# Minibinder variants against a bacterial RelE/ParE family toxin

A single glutamine, hydrogen-bonded to three binder residues in the starting model, stood out in this helical site on a bacterial type II toxin-antitoxin system RelE/ParE family toxin. All structures and outcomes here were predicted by computation, and none was measured.

Target sequence: MTRIALAARVADDARRLVAYLLEHDAASVQRKLAGIFQAIDALADNPLMGRAVHGGFRELVIGRDASGYLALYRYAPLDDTVYVLAIRSQREAGYLESLF

Starting minibinder, 93 residues: MTKKELHKKYDKLFDKLIALIIRYNLEKFEEYSKKEQKEILKILAELLKEAKKRYKQVKKVKIENKEDIEYRKLAGFMAKYLKKRYEKAKKIS

Structure prediction before any mutation:
Amino acid sequence: MTRIALAARVADDARRLVAYLLEHDAASVQRKLAGIFQAIDALADNPLMGRAVHGGFRELVIGRDASGYLALYRYAPLDDTVYVLAIRSQREAGYLESLF
Amino acid sequence: MTKKELHKKYDKLFDKLIALIIRYNLEKFEEYSKKEQKEILKILAELLKEAKKRYKQVKKVKIENKEDIEYRKLAGFMAKYLKKRYEKAKKIS
């Protein structure tokens, strides 16, 4: 089974996402947060599931449409590990000059 | 306690909530065993107690910047969320 390793910034990202939901959509906190991490866990079964992006990274699209999330990751075949580098809402990606 | 220390403790509270949600589906509380329900209720009670304590502390912080406003707001939303989840789970158990 492929390993999943989360970068340190992913905790900050998760807090930011939950903070937004607590303020604007508290009823969805359980579903949306659980869905993000369930989708990330699925990468252990299919590390190449996300679409390839430049720089050797991959992007996992989580959920449907503009209310979904993105996970930036890379798969390292030599140590059979998925390194999750960041998570974002798709709404953030539309307004930020940072990672897609 | 300093403002910076309080914010760090609040971030850890977020991490505990996230860990609970990853481990247990609170929307399906009634489907868990009695033992699991007791564990979930214990964790919710502990988080709610901490959330109320942190909210009380954050309300005493002098607002000096945007971050202070955000922590005060989030402390209220967190306490409200945990109260709702605890009361719903307790009613079922």

The glutamine, target Gln30, met the end of binder helix 1 and the following loop. Helix 1 also lay against target Arg15, Val18, Leu33 and Phe37, while helix 3 covered target Leu22 and Glu23. Each binder mutant was made from, and compared with, the best design so far, called the working design.

## 1. Leucine 26 to asparagine

Changing loop leucine 26 to asparagine made the modelled interface deteriorate sharply. Leucine had rested against target Gln30 and made a backbone hydrogen bond to it. The mutant could not be placed reliably, so a need for leucine's nonpolar bulk was only an inference.

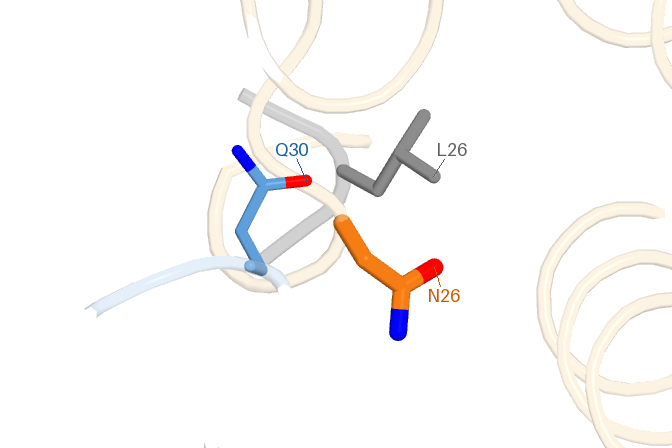
Leucine 26 (gray) to asparagine (orange), overlaid on the earlier pose beside target Gln30 (blue). In every panel, a dashed line is a polar contact in that particular model; only those that persist from model to model count as bonds in the text.

## 2. Glutamate 27 to aspartate

Mutating loop glutamate 27 to aspartate improved the modelled interface. Both acids lay against target Gln30, but binder Asn25 now touched it too. Removing one methylene while keeping the charge may have let the loop settle more closely around the glutamine. Asp27 was carried forward.

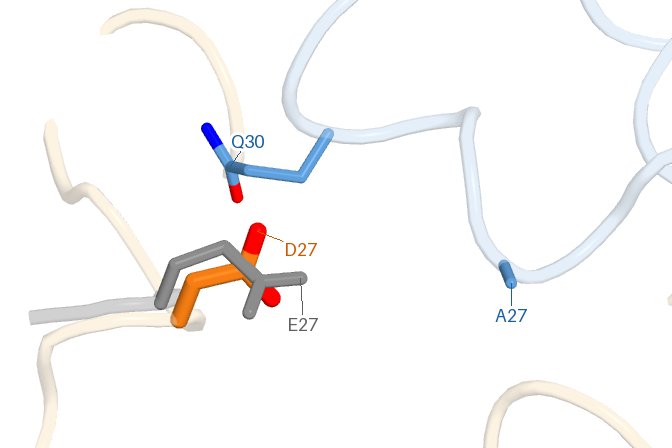
Glutamate 27 to aspartate, near target Ala27 and Gln30.

## 3. Tyrosine 81 to lysine

Tyrosine 81 to lysine, in helix 3, was far inferior by the score. Tyrosine had covered target Leu22 and Val29, whereas the mutant adopted a different pose with lysine against target Phe100. A flexible, charged side chain was probably a poor substitute for a ring on that nonpolar patch.

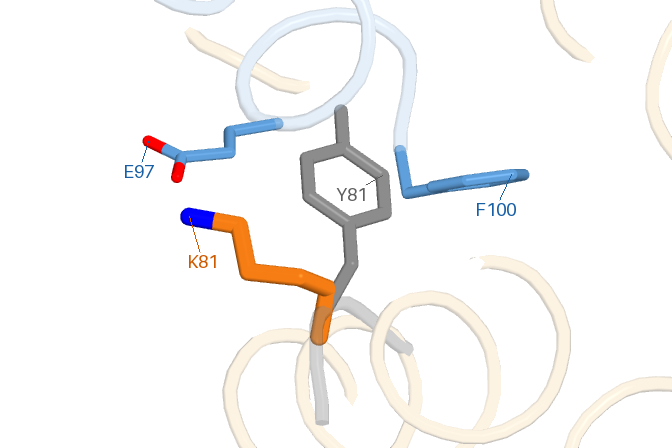
Tyrosine 81 to lysine, with the old binder overlaid on the new pose near target Glu97 and Phe100.

## 4. Phenylalanine 77 to lysine, arginine 85 to phenylalanine

With phenylalanine 77 to lysine and arginine 85 to phenylalanine, both in helix 3, the modelled interface deteriorated. Lys77 still met target Leu22 and Glu23, but binder Met78 lost contact with that leucine. Arg85 had only grazed target Gln30, and Phe85 found no lasting partner. Neither mutation could be blamed alone.

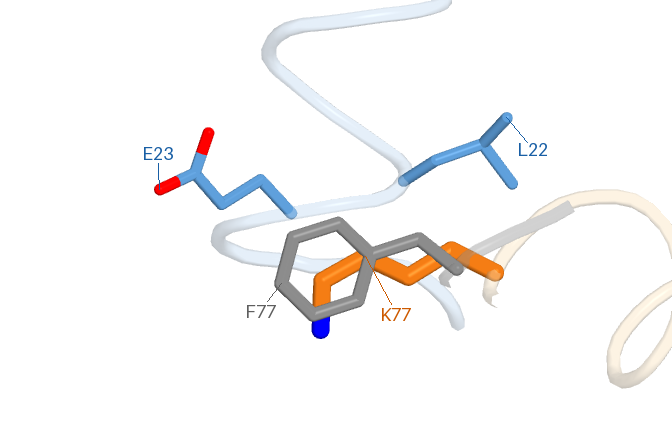
Phenylalanine 77 to lysine, beside target Leu22 and Glu23.

## 5. Leucine 26 to serine

The leucine 26 to serine mutant was markedly inferior by the score. Serine kept the backbone hydrogen bond to target Gln30 but not the packing, and binder Tyr24, Asn25 and Asp27 all lost their contacts with that glutamine. This suggested that leucine helped shape the whole loop.

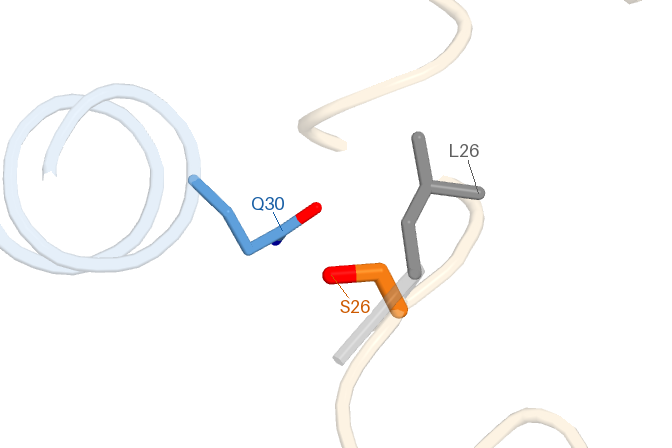
Leucine 26 to serine, next to target Gln30.

## 6. Aspartate 15 to tyrosine

Aspartate 15 to tyrosine, in helix 1, brought a large deterioration in the modelled interface. Aspartate had formed a salt bridge with target Arg15, and the mutant had no dependable pose. A bulky ring may have fitted poorly where a short polar group had met the arginine.

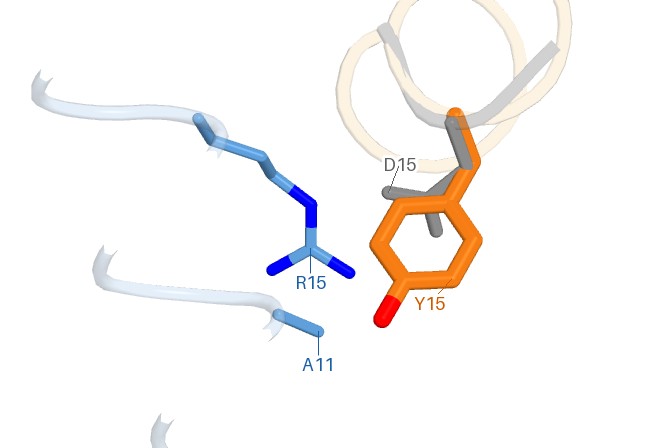
Aspartate 15 to tyrosine, overlaid on the earlier pose near target Ala11 and Arg15.

## 7. Leucine 26 to alanine

Trimming leucine 26 to alanine gave a mutant far inferior by the score. No trustworthy placement emerged to show what became of the contacts with target Gln30. Since alanine is also nonpolar, the loop appeared to need leucine's size or shape, consistent with the asparagine and serine results.

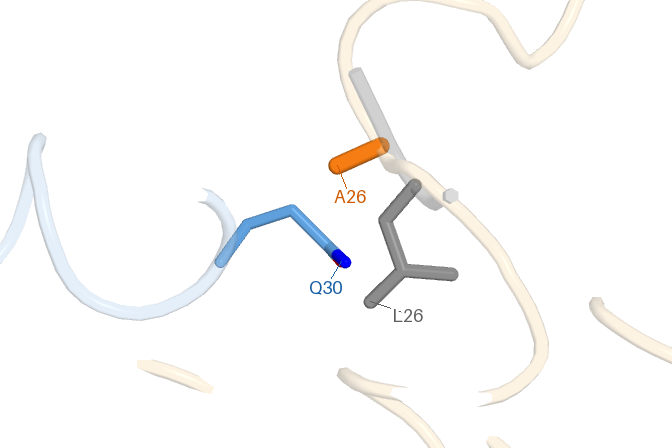
Leucine 26 to alanine, overlaid on the earlier pose beside target Gln30.

## 8. Isoleucine 18 to glutamate, arginine 85 to phenylalanine

When isoleucine 18 to glutamate was combined with arginine 85 to phenylalanine, the modelled interface deteriorated severely, and the pose became uncertain. Ile18, in helix 1, had nestled among target Ala14, Arg15, Val18 and Leu33, while Arg85 was peripheral. The cost of burying a carboxylate was a plausible cause, though it was not isolated.

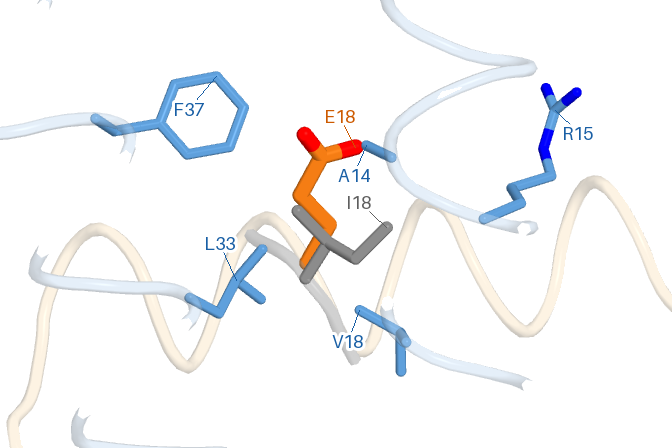
Isoleucine 18 to glutamate, overlaid on the earlier pose among target Ala14, Arg15, Val18, Leu33 and Phe37.

## 9. Isoleucine 21 to leucine, isoleucine 22 to leucine

Isoleucine 21 to leucine and isoleucine 22 to leucine, at the end of helix 1, were together superior by the score. Leu21 preserved the backbone hydrogen bond to target Gln30 and the packing against Gln30 and Leu33. Binder Leu22 reached target Leu33 as well as Phe37, and binder Tyr81 gained target Ala26. Leucine branches farther from the backbone and suits helices, which may have eased the fit. Both mutations entered the working design.

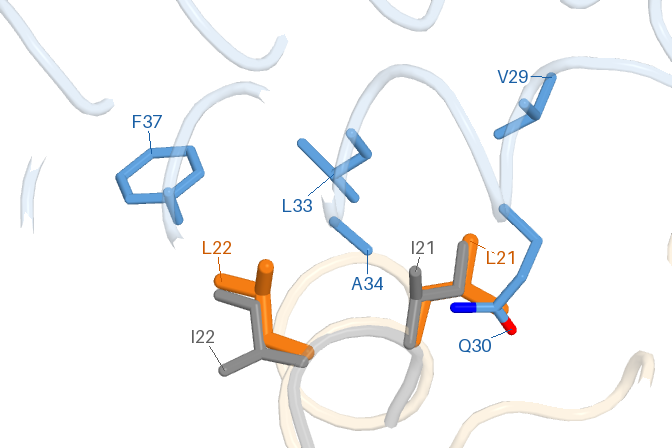
Isoleucines 21 and 22 to leucine, facing target Gln30, Leu33 and Phe37.

## 10. Leucine 22 to phenylalanine, tyrosine 24 to arginine

Pairing leucine 22 to phenylalanine with tyrosine 24 to arginine made the modelled interface deteriorate greatly. Phe22 touched target Phe37 but no longer Leu33, and binder Lys73 stopped packing against target Glu23. In the loop, Arg24 retained the backbone hydrogen bond to target Gln30. The rigid ring may have fitted less closely, but the new charge could also have contributed.

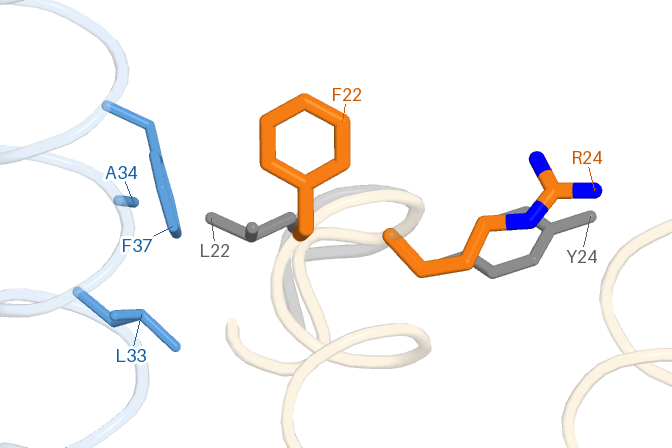
Leucine 22 to phenylalanine and tyrosine 24 to arginine, with target Leu33, Ala34 and Phe37.

## 11. Phenylalanine 14 to tyrosine, isoleucine 18 to leucine

The helix 1 mutations phenylalanine 14 to tyrosine and isoleucine 18 to leucine proved far inferior by the score. Tyr14 kept its predecessor's contacts with target Arg15, Val18, Ala19 and Leu22. Leu18 held target Ala14 and Leu33 but lost Arg15 and Val18, while binder Tyr81 lost target Ala26. Isoleucine's branching perhaps suited this spot, although a cost from the added hydroxyl remained possible.

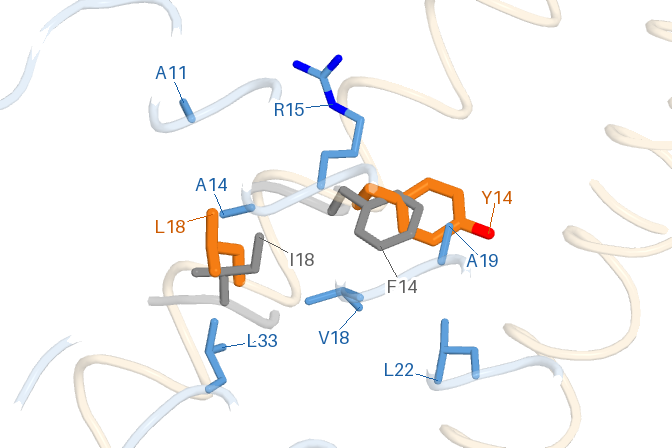
Phenylalanine 14 to tyrosine and isoleucine 18 to leucine, near target Ala14, Arg15, Val18, Leu22 and Leu33.

## 12. Aspartate 15 to glutamate

On lengthening aspartate 15 to glutamate, the modelled interface deteriorated. The salt bridge to target Arg15 survived, and binder Asp11 added another. However, binder Tyr24 lost its backbone hydrogen bond to target Gln30, and binder Lys73 its packing against target Glu23. The longer acid may have nudged the binder out of register.

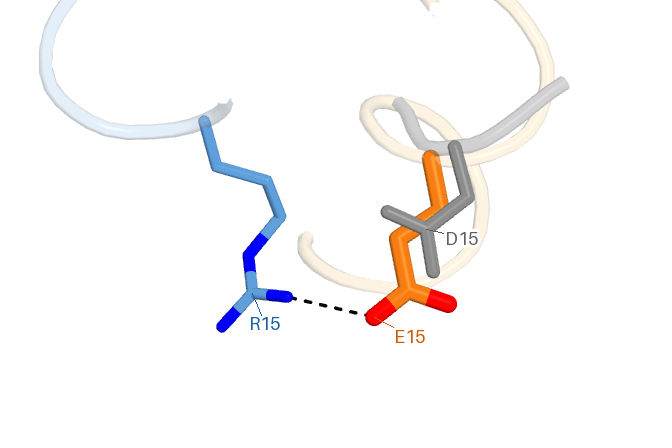
Aspartate 15 to glutamate, opposite target Arg15.

## 13. Asparagine 25 to alanine, aspartate 27 to leucine

Asparagine 25 to alanine with aspartate 27 to leucine left the design much inferior by the score. Both original residues had leaned on target Gln30, and the mutant could not be positioned with confidence. Short polar side chains often stabilize turns, so losing either may have unsettled the loop.

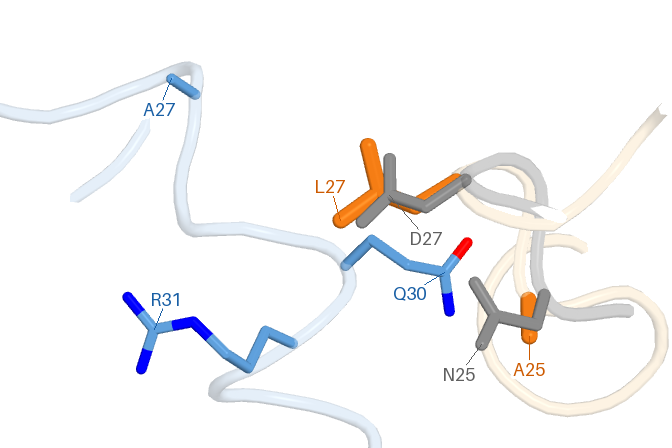
Asparagine 25 to alanine and aspartate 27 to leucine, overlaid on the earlier pose near target Ala27, Gln30 and Arg31.

## 14. Phenylalanine 14 to leucine, phenylalanine 77 to asparagine

With phenylalanine 14 to leucine and phenylalanine 77 to asparagine, the modelled interface improved. Leu14 stayed against target Arg15 and Val18 but gave up Ala19 and Leu22, while Asn77 maintained the contacts with target Leu22 and Glu23. The contacts did not explain the gain, and neither mutation was tested alone. Both were carried forward.

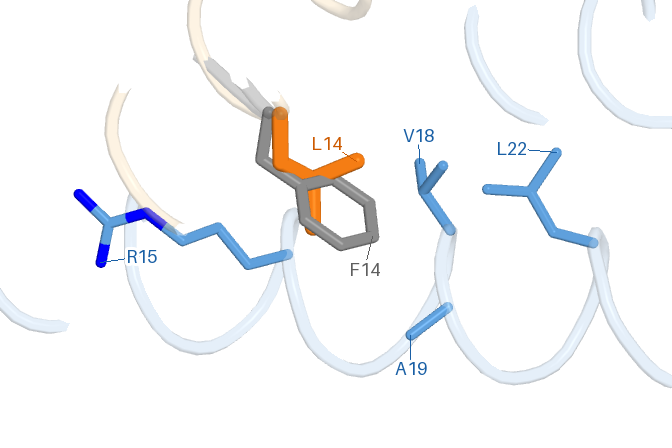
Phenylalanine 14 to leucine, alongside target Arg15, Val18, Ala19 and Leu22.

## 15. Aspartate 15 to tyrosine, leucine 26 to tyrosine

A mutant carrying aspartate 15 to tyrosine and leucine 26 to tyrosine was far inferior by the score. Tyr15 traded the salt bridge for packing against target Ala11 and Arg15. Tyr26 kept the backbone hydrogen bond to target Gln30, by then Leu26's only target contact. Binder Asn25 and Asp27 lost that glutamine, and binder Tyr81 lost target Val29. Tyr15 had already been damaging alone, so the part played by Tyr26 was unclear.

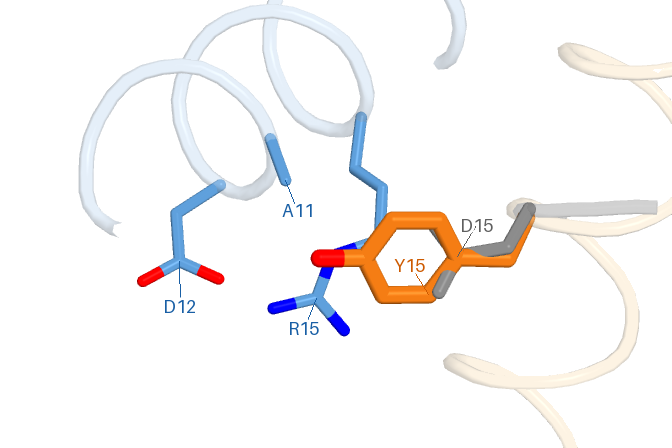
Aspartate 15 to tyrosine, beside target Ala11, Asp12 and Arg15.

## 16. Isoleucine 18 to phenylalanine, leucine 21 to glutamine

Isoleucine 18 to phenylalanine plus leucine 21 to glutamine caused a steep deterioration of the modelled interface, with no reliable pose. The original side chains had shared target Leu33, in the nonpolar middle of the site. Crowding by the ring, burial of the polar amide, or both could have been responsible.

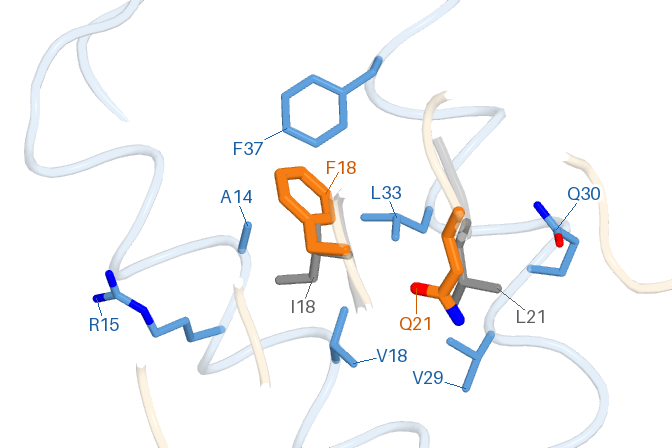
Isoleucine 18 to phenylalanine and leucine 21 to glutamine, overlaid on the earlier pose near target Val18, Gln30 and Leu33.

## 17. Aspartate 15 to asparagine

Converting aspartate 15 to asparagine left the modelled interface about level. A hydrogen bond to target Arg15 replaced the salt bridge. Taken with glutamate and tyrosine, this suggested that a short polar side chain mattered more than charge. The working design kept Asp15.

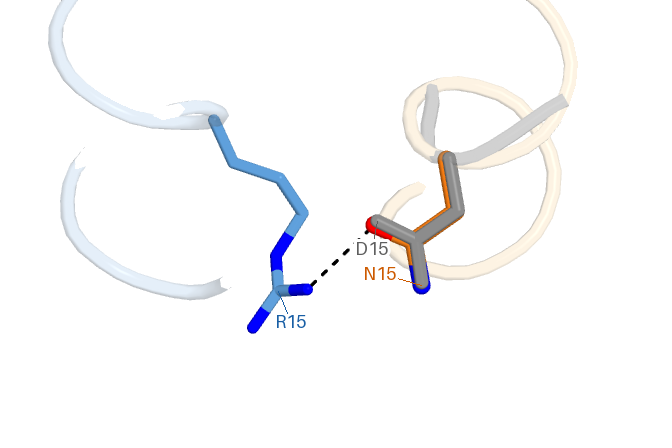
Aspartate 15 to asparagine, facing target Arg15.

## 18. Tyrosine 24 to valine, tyrosine 81 to arginine

Tyrosine 24 to valine with tyrosine 81 to arginine was greatly inferior by the score. In an altered pose, Val24 lacked the backbone hydrogen bond to target Gln30 and merely brushed target Ala8. Arg81 left target Leu22, Ala26 and Val29 for target Glu97 and Phe100, forming a salt bridge with the glutamate. The resemblance to the Lys81 mutant implicated position 81, without clearing Val24.

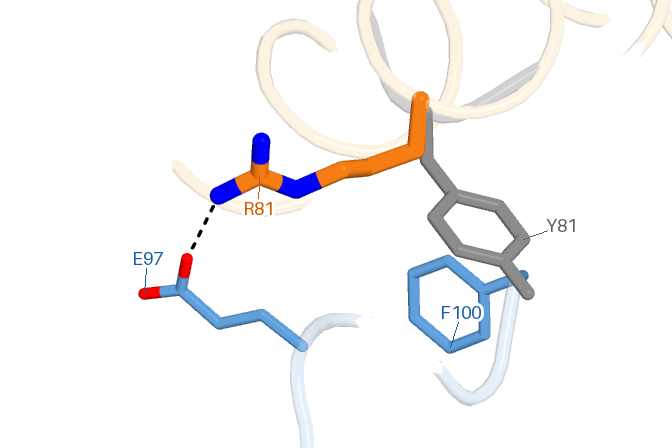
Tyrosine 81 to arginine, with the old binder overlaid on the new pose by target Glu97 and Phe100.

## 19. Leucine 14 to glycine

Reducing leucine 14 to glycine gave a mutant comparable by the score. Its contacts with target Arg15 and Val18 disappeared, but others may have compensated: binder Asp11 formed a salt bridge with that arginine, binder Asp15 packed against it, and binder Met78 touched target Leu22. The working design retained Leu14.

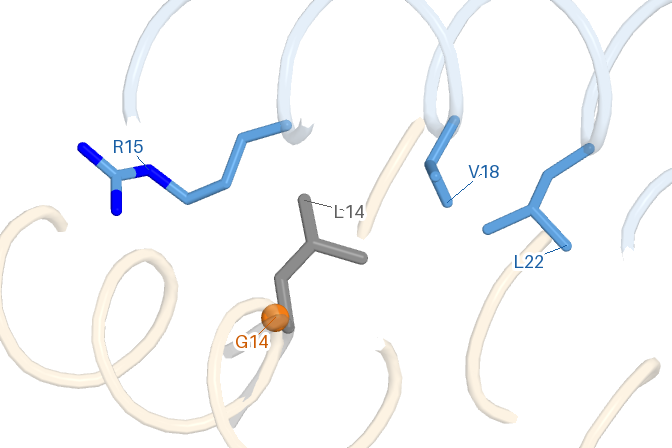
Leucine 14 to glycine, near target Arg15, Val18 and Leu22.

## The resulting design

Mutant 14 was the best overall, far superior to the start by the score, and its interface was predicted with confidence. It differed from the starting binder in carrying Leu14, Leu21, Leu22, Asp27 and Asn77.

Final sequence: MTKKELHKKYDKLLDKLIALLLRYNLDKFEEYSKKEQKEILKILAELLKEAKKRYKQVKKVKIENKEDIEYRKLAGNMAKYLKKRYEKAKKIS

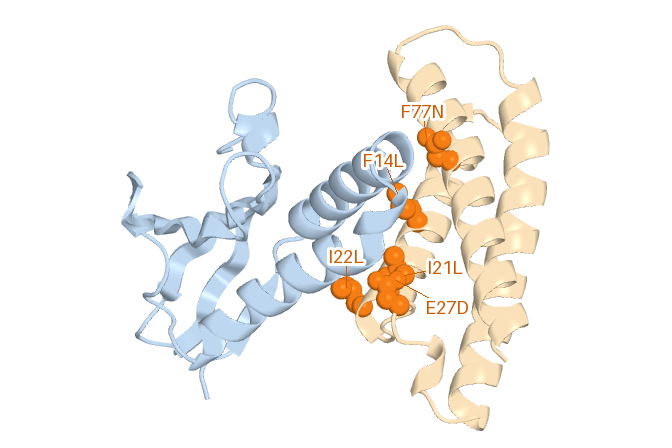
The final complex, with the target pale blue, the binder pale orange and side chains that differ from the start as orange spheres.

## What the predictions favored against this target

On binder helix 1, the predictions favored an aliphatic core of Ile18, Leu21 and Leu22 over target Val18, Leu33 and Phe37. Binder position 15 suited a short polar partner for target Arg15, either aspartate or asparagine. Around target Gln30, the preferred loop had Leu26 between Asn25 and Asp27, with backbone hydrogen bonds from binder positions 21, 24 and 26. On helix 3, Tyr81 was favored over the patch formed by target Leu22, Ala26 and Val29. Binder positions 14 and 77 needed no aromatic ring, and position 14 even tolerated glycine.

The predictions argued most directly against smaller or polar replacements for binder Leu26, longer or bulkier side chains at position 15, and positive charge at position 81. Replacing Ile18, or introducing glutamine at 21, phenylalanine at 22 or nonpolar residues at 25 and 27, was also disfavored, though that evidence came only from paired mutations.